# Substitutions in a minibinder against a Flavobacteriales DUF721 protein

The binder covered a mostly helical surface of a DUF721 domain-containing protein from Flavobacteriales, where exposed hydrophobic side chains lay among acidic residues and histidines. The target sequence may represent one domain of that protein. All structures and changes in binding described here came from computation, not experiment.

Target: MRSQEKSIGEILKLMTREYGMELKLLQAQAIDAWYSEVPPVFKEHISEVFMLERKLIVRLDDDVLRHELHYHRSTLVERINGHLDRPLVQEIILK

Starting binder, 82 residues: MLEEVKREALEKIEELMREFGDKPDAIAILEEARRKVLNNPEEASKLVIALGELAWKYGKGFAELFYLIKKFVREVRREAAQ

Predicted structure:
């Protein structure tokens, strides 16, 4: 009987966990989409890619490529989000 | 140094134009690259994204040009800073 009744706090905790798992899955999918959207030659210059909330962080070791990619960020955001069931990425930060 | 890199880039562009002359998408980018190297060298960096995409589609020749254009842009910037 008690195992079938949950407090409001327990319900909110379960919902928070489920949201957090969904967010991590979407973040992993966004990173995969990034790699599917950039030419392979760019990968030689990418030292780090990760998500921080809804920001995709990409570290590049090439100043020419980093500068030119800056102007393509909006297009890449659209293409990456197109791989996902719902838009996750709000911006790409190039470092 | 700049003139040597410029020559190497132009030679690679011509080589690829001969090899991929039947590919309109490649020819369009190669013609733009030649124009920028000759007439607007500061803007040649704008081609690196497209050249990366052509390297993906058509192979290593465009990867080589991608790196030559980056080298050329760096030399242009070095000369402008003096």
């Amino acid at each position: 009987m008690r195992s079938q009744e949950k407090s409001i706090g327990e319900i909110l905790k379960l919902m928070t966990r489920e949201y957090g798992m969904e967010l991590k899955l979407l973040q992993a999918q966004a990173i995969d989409a990034w790699y599917s959207e950039v030419p392979p030659v760019f990968k030689e210059h990418i030292s780090e890619v990760f998500m921080l909330e809804r920001k995709l962080i990409v570290r590049l070791d090439d100043d020419v490529l980093r500068h030119e990619l800056h102007y393509h960020r909006s297009t890449l955001v659209e293409r990456i989000n197109g791989h996902l069931d719902r838009p996750l990425v709000q911006e790409i930060i190039l470092k | 140094m700049l003139e040597e890199v410029k020559r190497e880039a132009l030679e690679k562009i011509e080589e690829l134009m001969r090899e991929f002359g039947d590919k309109p998408d490649a020819i369009a980018i190669l013609e733009e690259a030649r124009r920028k190297v000759l007439n607007n060298p500061e803007e040649a960096s704008k081609l690196v994204i497209a050249l990366g995409e052509l390297a993906w589609k058509y192979g290593k020749g465009f990867a080589e040009l991608f790196y030559l254009i980056k080298k050329f842009v760096r030399e242009v910037r070095r000369e402008a800073a003096q």

The binder's third helix lay against target residues E37 to P40, F42, E68, L69 and H72. Its fourth helix met V41, F42, E44, H45 and D62 to V64. Each mutant was made from, and compared with, the best design up to that point, called the parent sequence.

## V48F

Predicted affinity decreased sharply with V48F. Binder V48, in the third helix, had packed against target E68, and the mutant could not be placed reliably. A phenyl ring may have needed more room than this close contact allowed.

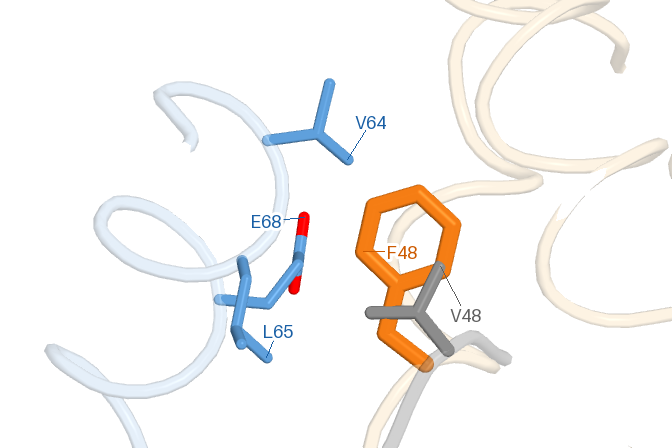
V48F overlaid on the parent pose near target V64, L65 and E68, with the old side chain gray, the new one orange and target residues blue. Here and below, any dashes link polar atoms that lie close in one sampled model; the discussion ignores those that don't recur across predictions.

## K46T+W56V

K46T+W56V scored far below the parent sequence. In the third helix, K46 had only grazed target E68, whereas W56 had covered target E37, V38, P39 and P40. No dependable complex emerged. Losing the broad indole face was a plausible cause, but neither substitution was tested alone.

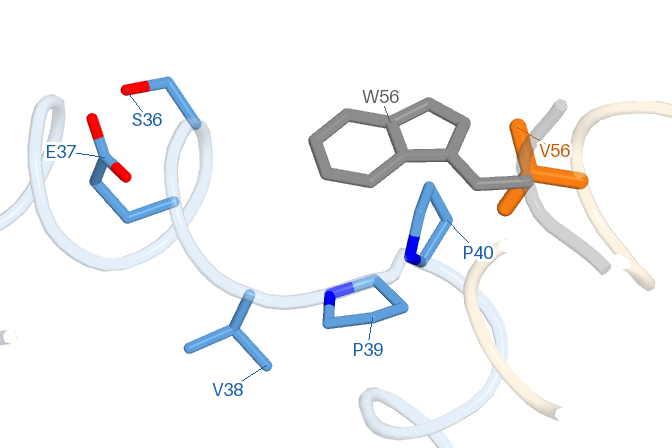
W56V beside target S36, E37, V38, P39 and P40.

## I49Y

With I49Y, predicted binding was much weaker. Binder I49 had sat in the third helix against target F42, E68, L69 and H72. The mutant's position was uncertain, so its contacts could not explain why tyrosine fared poorly in this sequence.

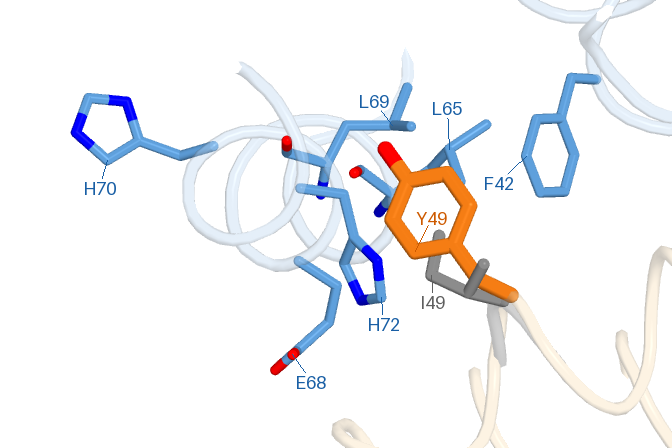
I49Y overlaid on the parent pose among target F42, L65, E68, L69, H70 and H72.

## I49N

I49N was computed to be strongly unfavorable and gave no well-defined binding mode. A small polar amide was probably a poor replacement for isoleucine against the nonpolar target residues F42 and L69.

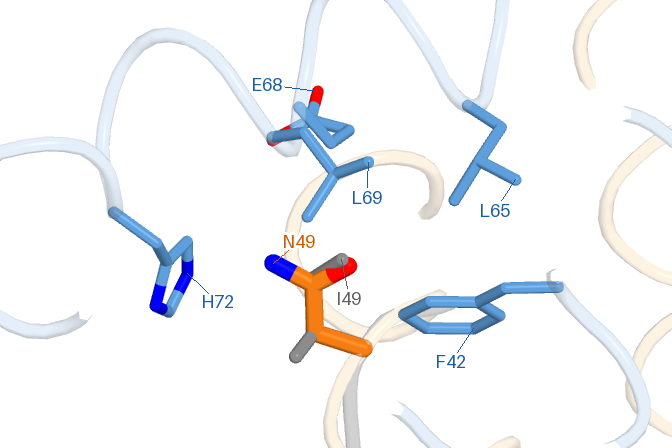
I49N overlaid on the parent pose near target F42, L65, E68, L69 and H72.

## F66Q

F66Q greatly decreased predicted affinity. Binder F66, in the fourth helix, had rested on target V41 and F42. With glutamine the docking became unreliable, suggesting that this hydrophobic patch needed a nonpolar partner.

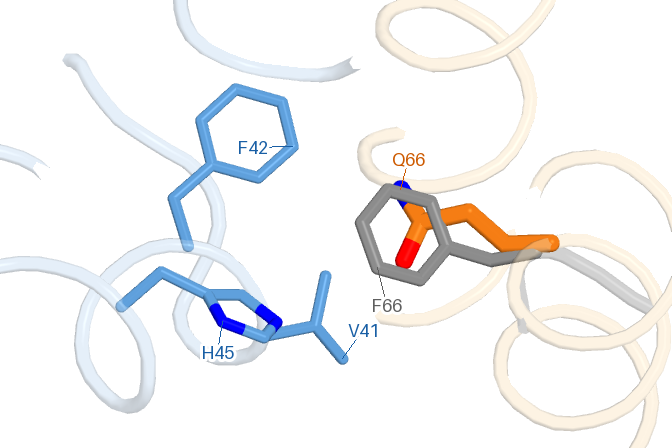
F66Q overlaid on the parent pose beside target V41, F42 and H45.

## R74H

The R74H mutant scored well below the parent sequence. From the fourth helix, R74 had formed salt bridges with target D62 and D63 and packed on V64. Histidine is shorter and mostly uncharged, which may explain why no convincing pose remained.

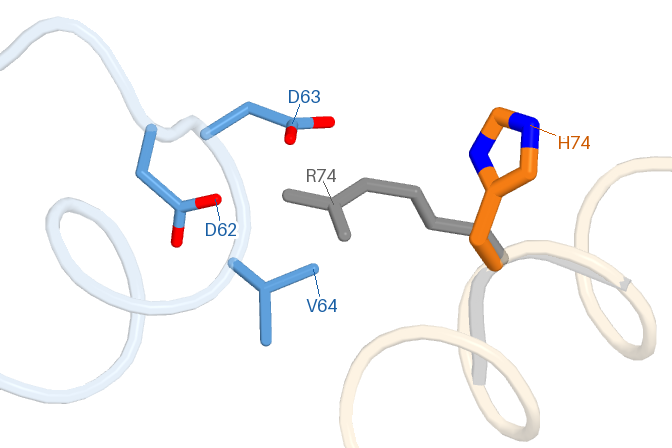
R74H overlaid on the parent pose near target D62, D63 and V64.

## R74Y

Predicted binding was also far weaker with R74Y, and the arrangement of the chains was unresolved. Tyrosine offered length and a hydroxyl but no charge for the target's aspartates, again pointing to a need for a cation.

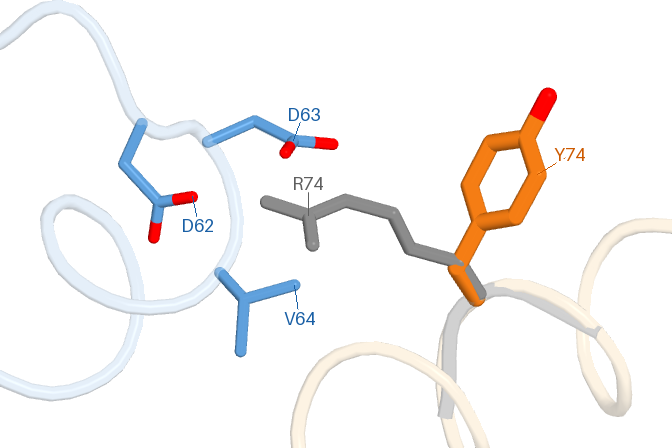
R74Y overlaid on the parent pose near target D62, D63 and V64.

## K70L

K70L increased predicted affinity and was carried forward. Binder K70, in the fourth helix, had hydrogen-bonded to target H45, formed a salt bridge with D62 and packed on D62 and V64. Leucine kept only the packing. Nearby, binder V73 gained contact with target V64, while binder R74 lost its contacts with D63 and V64.

The gain came despite the loss of polar interactions. Leucine may have suited the nonpolar surface of V64 better, while avoiding the cost of stripping water from a charged group.

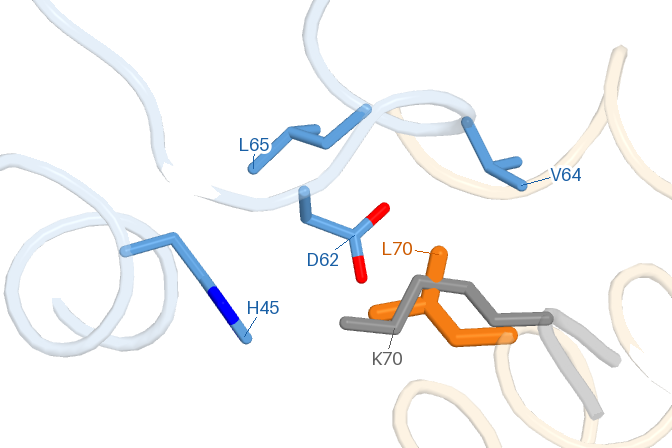
K70L among target H45, D62, V64 and L65.

## L70W

L70W was computed to be highly unfavorable. The leucine's packing on target D62 and V64 gave way to an ill-defined complex. Hydrophobicity alone seemed insufficient here, and the rigid indole was probably too large.

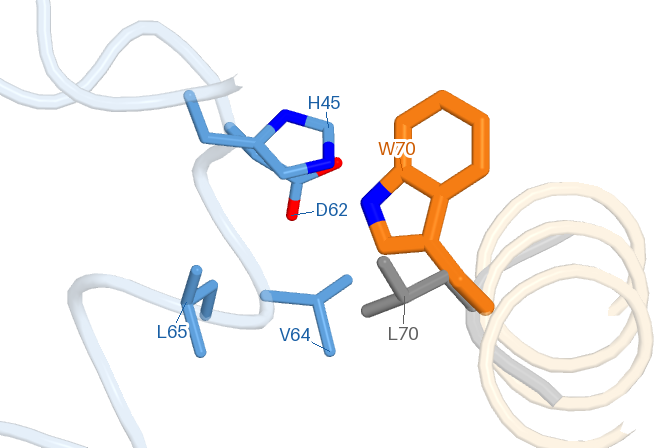
L70W overlaid on the parent pose near target H45, D62, V64 and L65.

## R74Q+R77H

Predicted affinity fell steeply with R74Q+R77H. In the fourth helix, R74 had retained its salt bridge to target D62, and R77 had just brushed V64. The mutant had no trustworthy placement. Removing positive charge beside an acidic patch was a likely cause, although the two effects could not be separated.

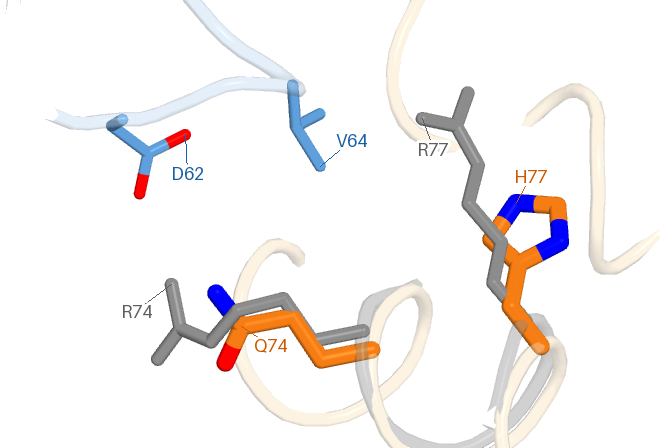
R74Q+R77H overlaid on the parent pose beside target D62 and V64.

## I49T

I49T scored far below the parent sequence and could not be docked with certainty. Threonine kept isoleucine's branching, but being smaller and more polar, it probably covered target F42, L69 and H72 poorly.

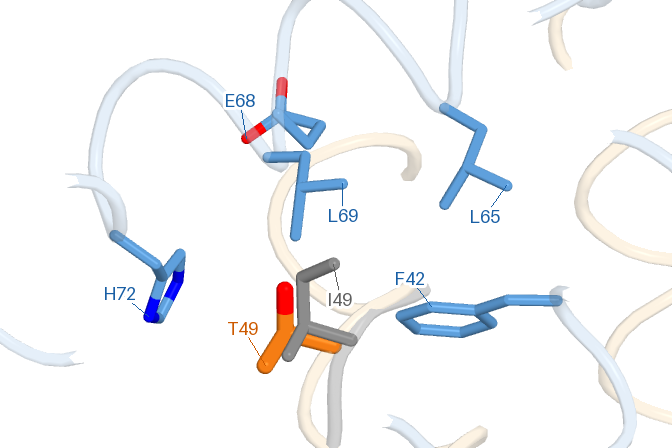
I49T overlaid on the parent pose near target F42, L65, E68, L69 and H72.

## I49Y+A63K

Predicted binding was stronger with I49Y+A63K, which became the parent sequence. Binder Y49 kept the isoleucine's contacts with target F42, L69 and H72, and exchanged E68 for P39. In the fourth helix, A63 had scarcely reached target V41, whereas K63 packed on it and formed a salt bridge with E44. Binder V48 and L70 also gained packing on target L65, and binder Y67 gained a hydrogen bond to H45.

I49Y alone had been strongly unfavorable in the starting sequence, but this mutant carried both K63 and L70. Either might have helped seat the helices so that tyrosine fitted, and no mutant isolated their roles.

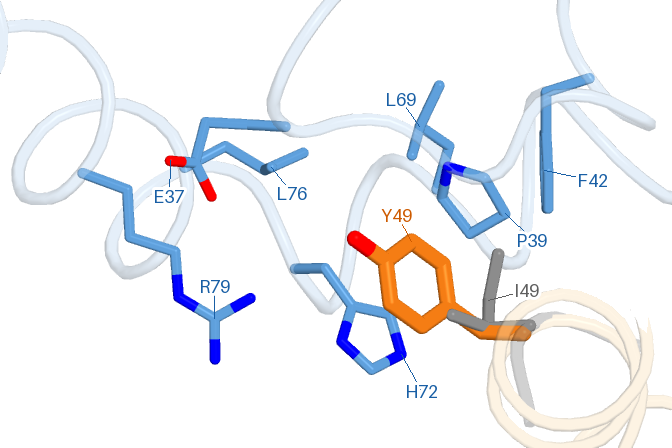
I49Y among target E37, P39, F42, L69, H72, L76 and R79.

## E53Y

E53Y caused a large decrease in predicted affinity. Binder E53, in the third helix, had by then only skimmed target P39 and R79, and tyrosine kept just the light touch on P39. Binder Y67 gained packing on target V41, but binder W56 lost its packing on E37, V38 and P39. The damage therefore seemed to be indirect, arising a helical turn away.

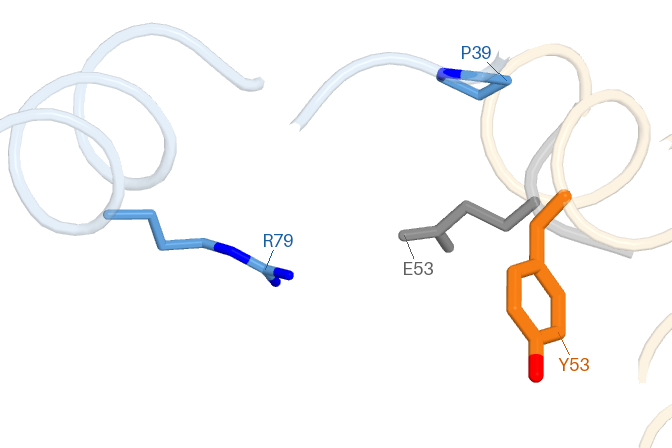
E53Y beside target P39 and R79.

## Y49S+W56Y

Y49S+W56Y was computed to be very unfavorable, with no credible bound arrangement. Binder Y49 had covered target P39, F42, L69 and H72, and W56 had spanned E37 to P40. Both side chains shrank, so lost packing at either position could have been responsible.

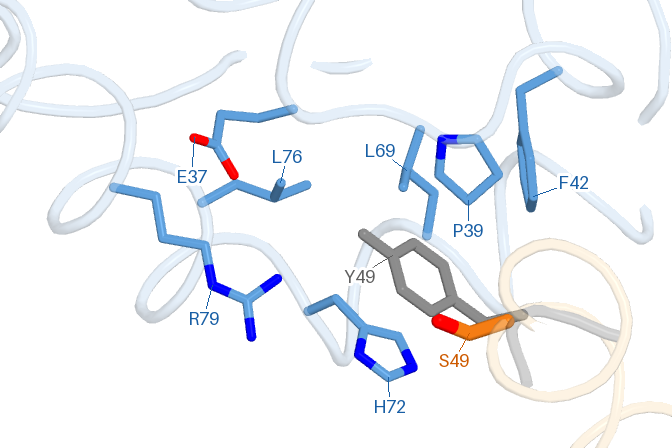
Y49S overlaid on the parent pose among target E37, P39, F42, L69, H72, L76 and R79.

## E53D

With E53D, predicted binding was much weaker even though the charge was preserved. As with tyrosine, the faint contact with target R79 vanished and that with P39 remained. Binder W56 again lost packing on target E37, V38 and P39, while binder Y67 gained V41. Glutamate's combination of reach and charge may have helped hold this end of the helix in place.

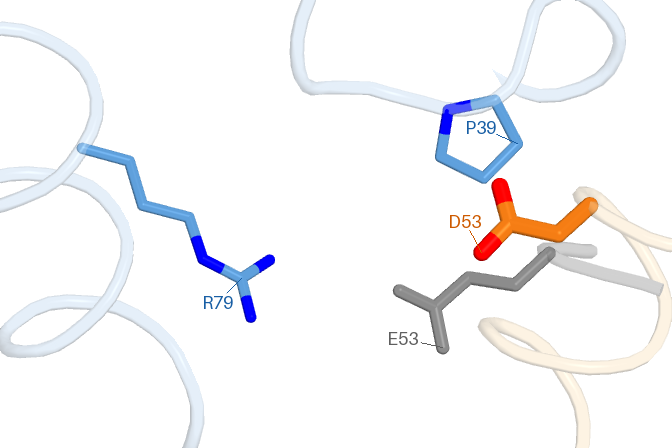
E53D beside target P39 and R79.

## V73F

V73F scored above the parent sequence and was kept. Like the valine it replaced in the fourth helix, F73 packed on target V64, and the larger ring probably covered it more fully. Binder R77 also gained a salt bridge with target D63, and binder Y67 gained packing on V41.

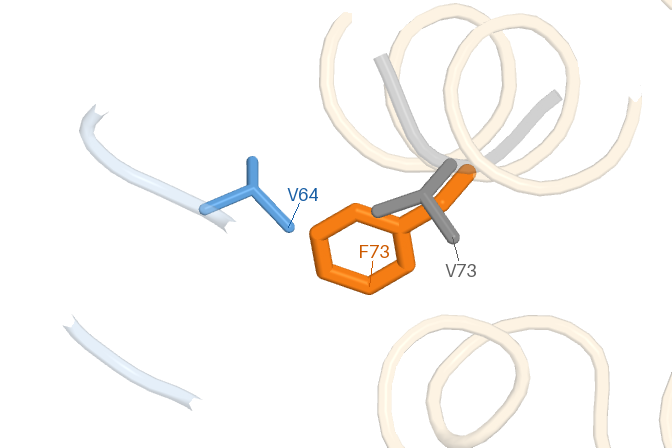
V73F beside target V64.

## The final design

The best design combined I49Y+A63K+K70L+V73F. Its predicted binding was far stronger than that of the starting binder, and its interface was modelled with confidence.

Final binder: MLEEVKREALEKIEELMREFGDKPDAIAILEEARRKVLNNPEEASKLVYALGELAWKYGKGFKELFYLILKFFREVRREAAQ

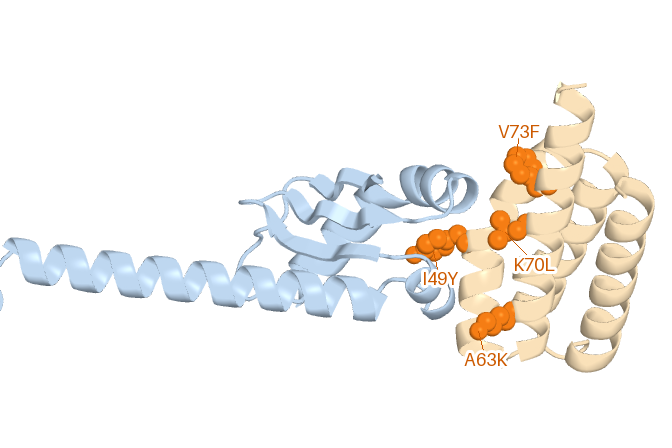
The final complex, with the target pale blue, the binder pale orange and side chains that differ from the start as orange spheres.

## What the target favored

On the binder's third helix, the predictions favored tryptophan at 56 over target E37 to P40, supported by glutamate at 53. Position 49 needed a substantial hydrophobic surface against target F42, L69 and H72. Isoleucine served, and tyrosine did so only in the sequence containing K63 and L70. Valine at 48 suited target L65 and E68, while binder S45, never varied, hydrogen-bonded to E68.

On the fourth helix, they favored nonpolar side chains at the center: F66 on target V41, F42 and L65, L70 on V64 and L65, and F73 on V64. Binder Y67, also never varied, hydrogen-bonded to target E44 and H45. Positive charges flanked this core, with binder K63 meeting target E44, R74 meeting D62 and D63, and R77 meeting D63.

The predictions argued against phenylalanine at 48, tryptophan at 70, small polar residues at 49, glutamine at 66 and loss of the charge at 74. Both mutants that shrank W56 fared poorly, though each carried another substitution. Even the lightly contacting E53 accepted neither tyrosine nor aspartate, so a position with little direct contact was not necessarily free to change.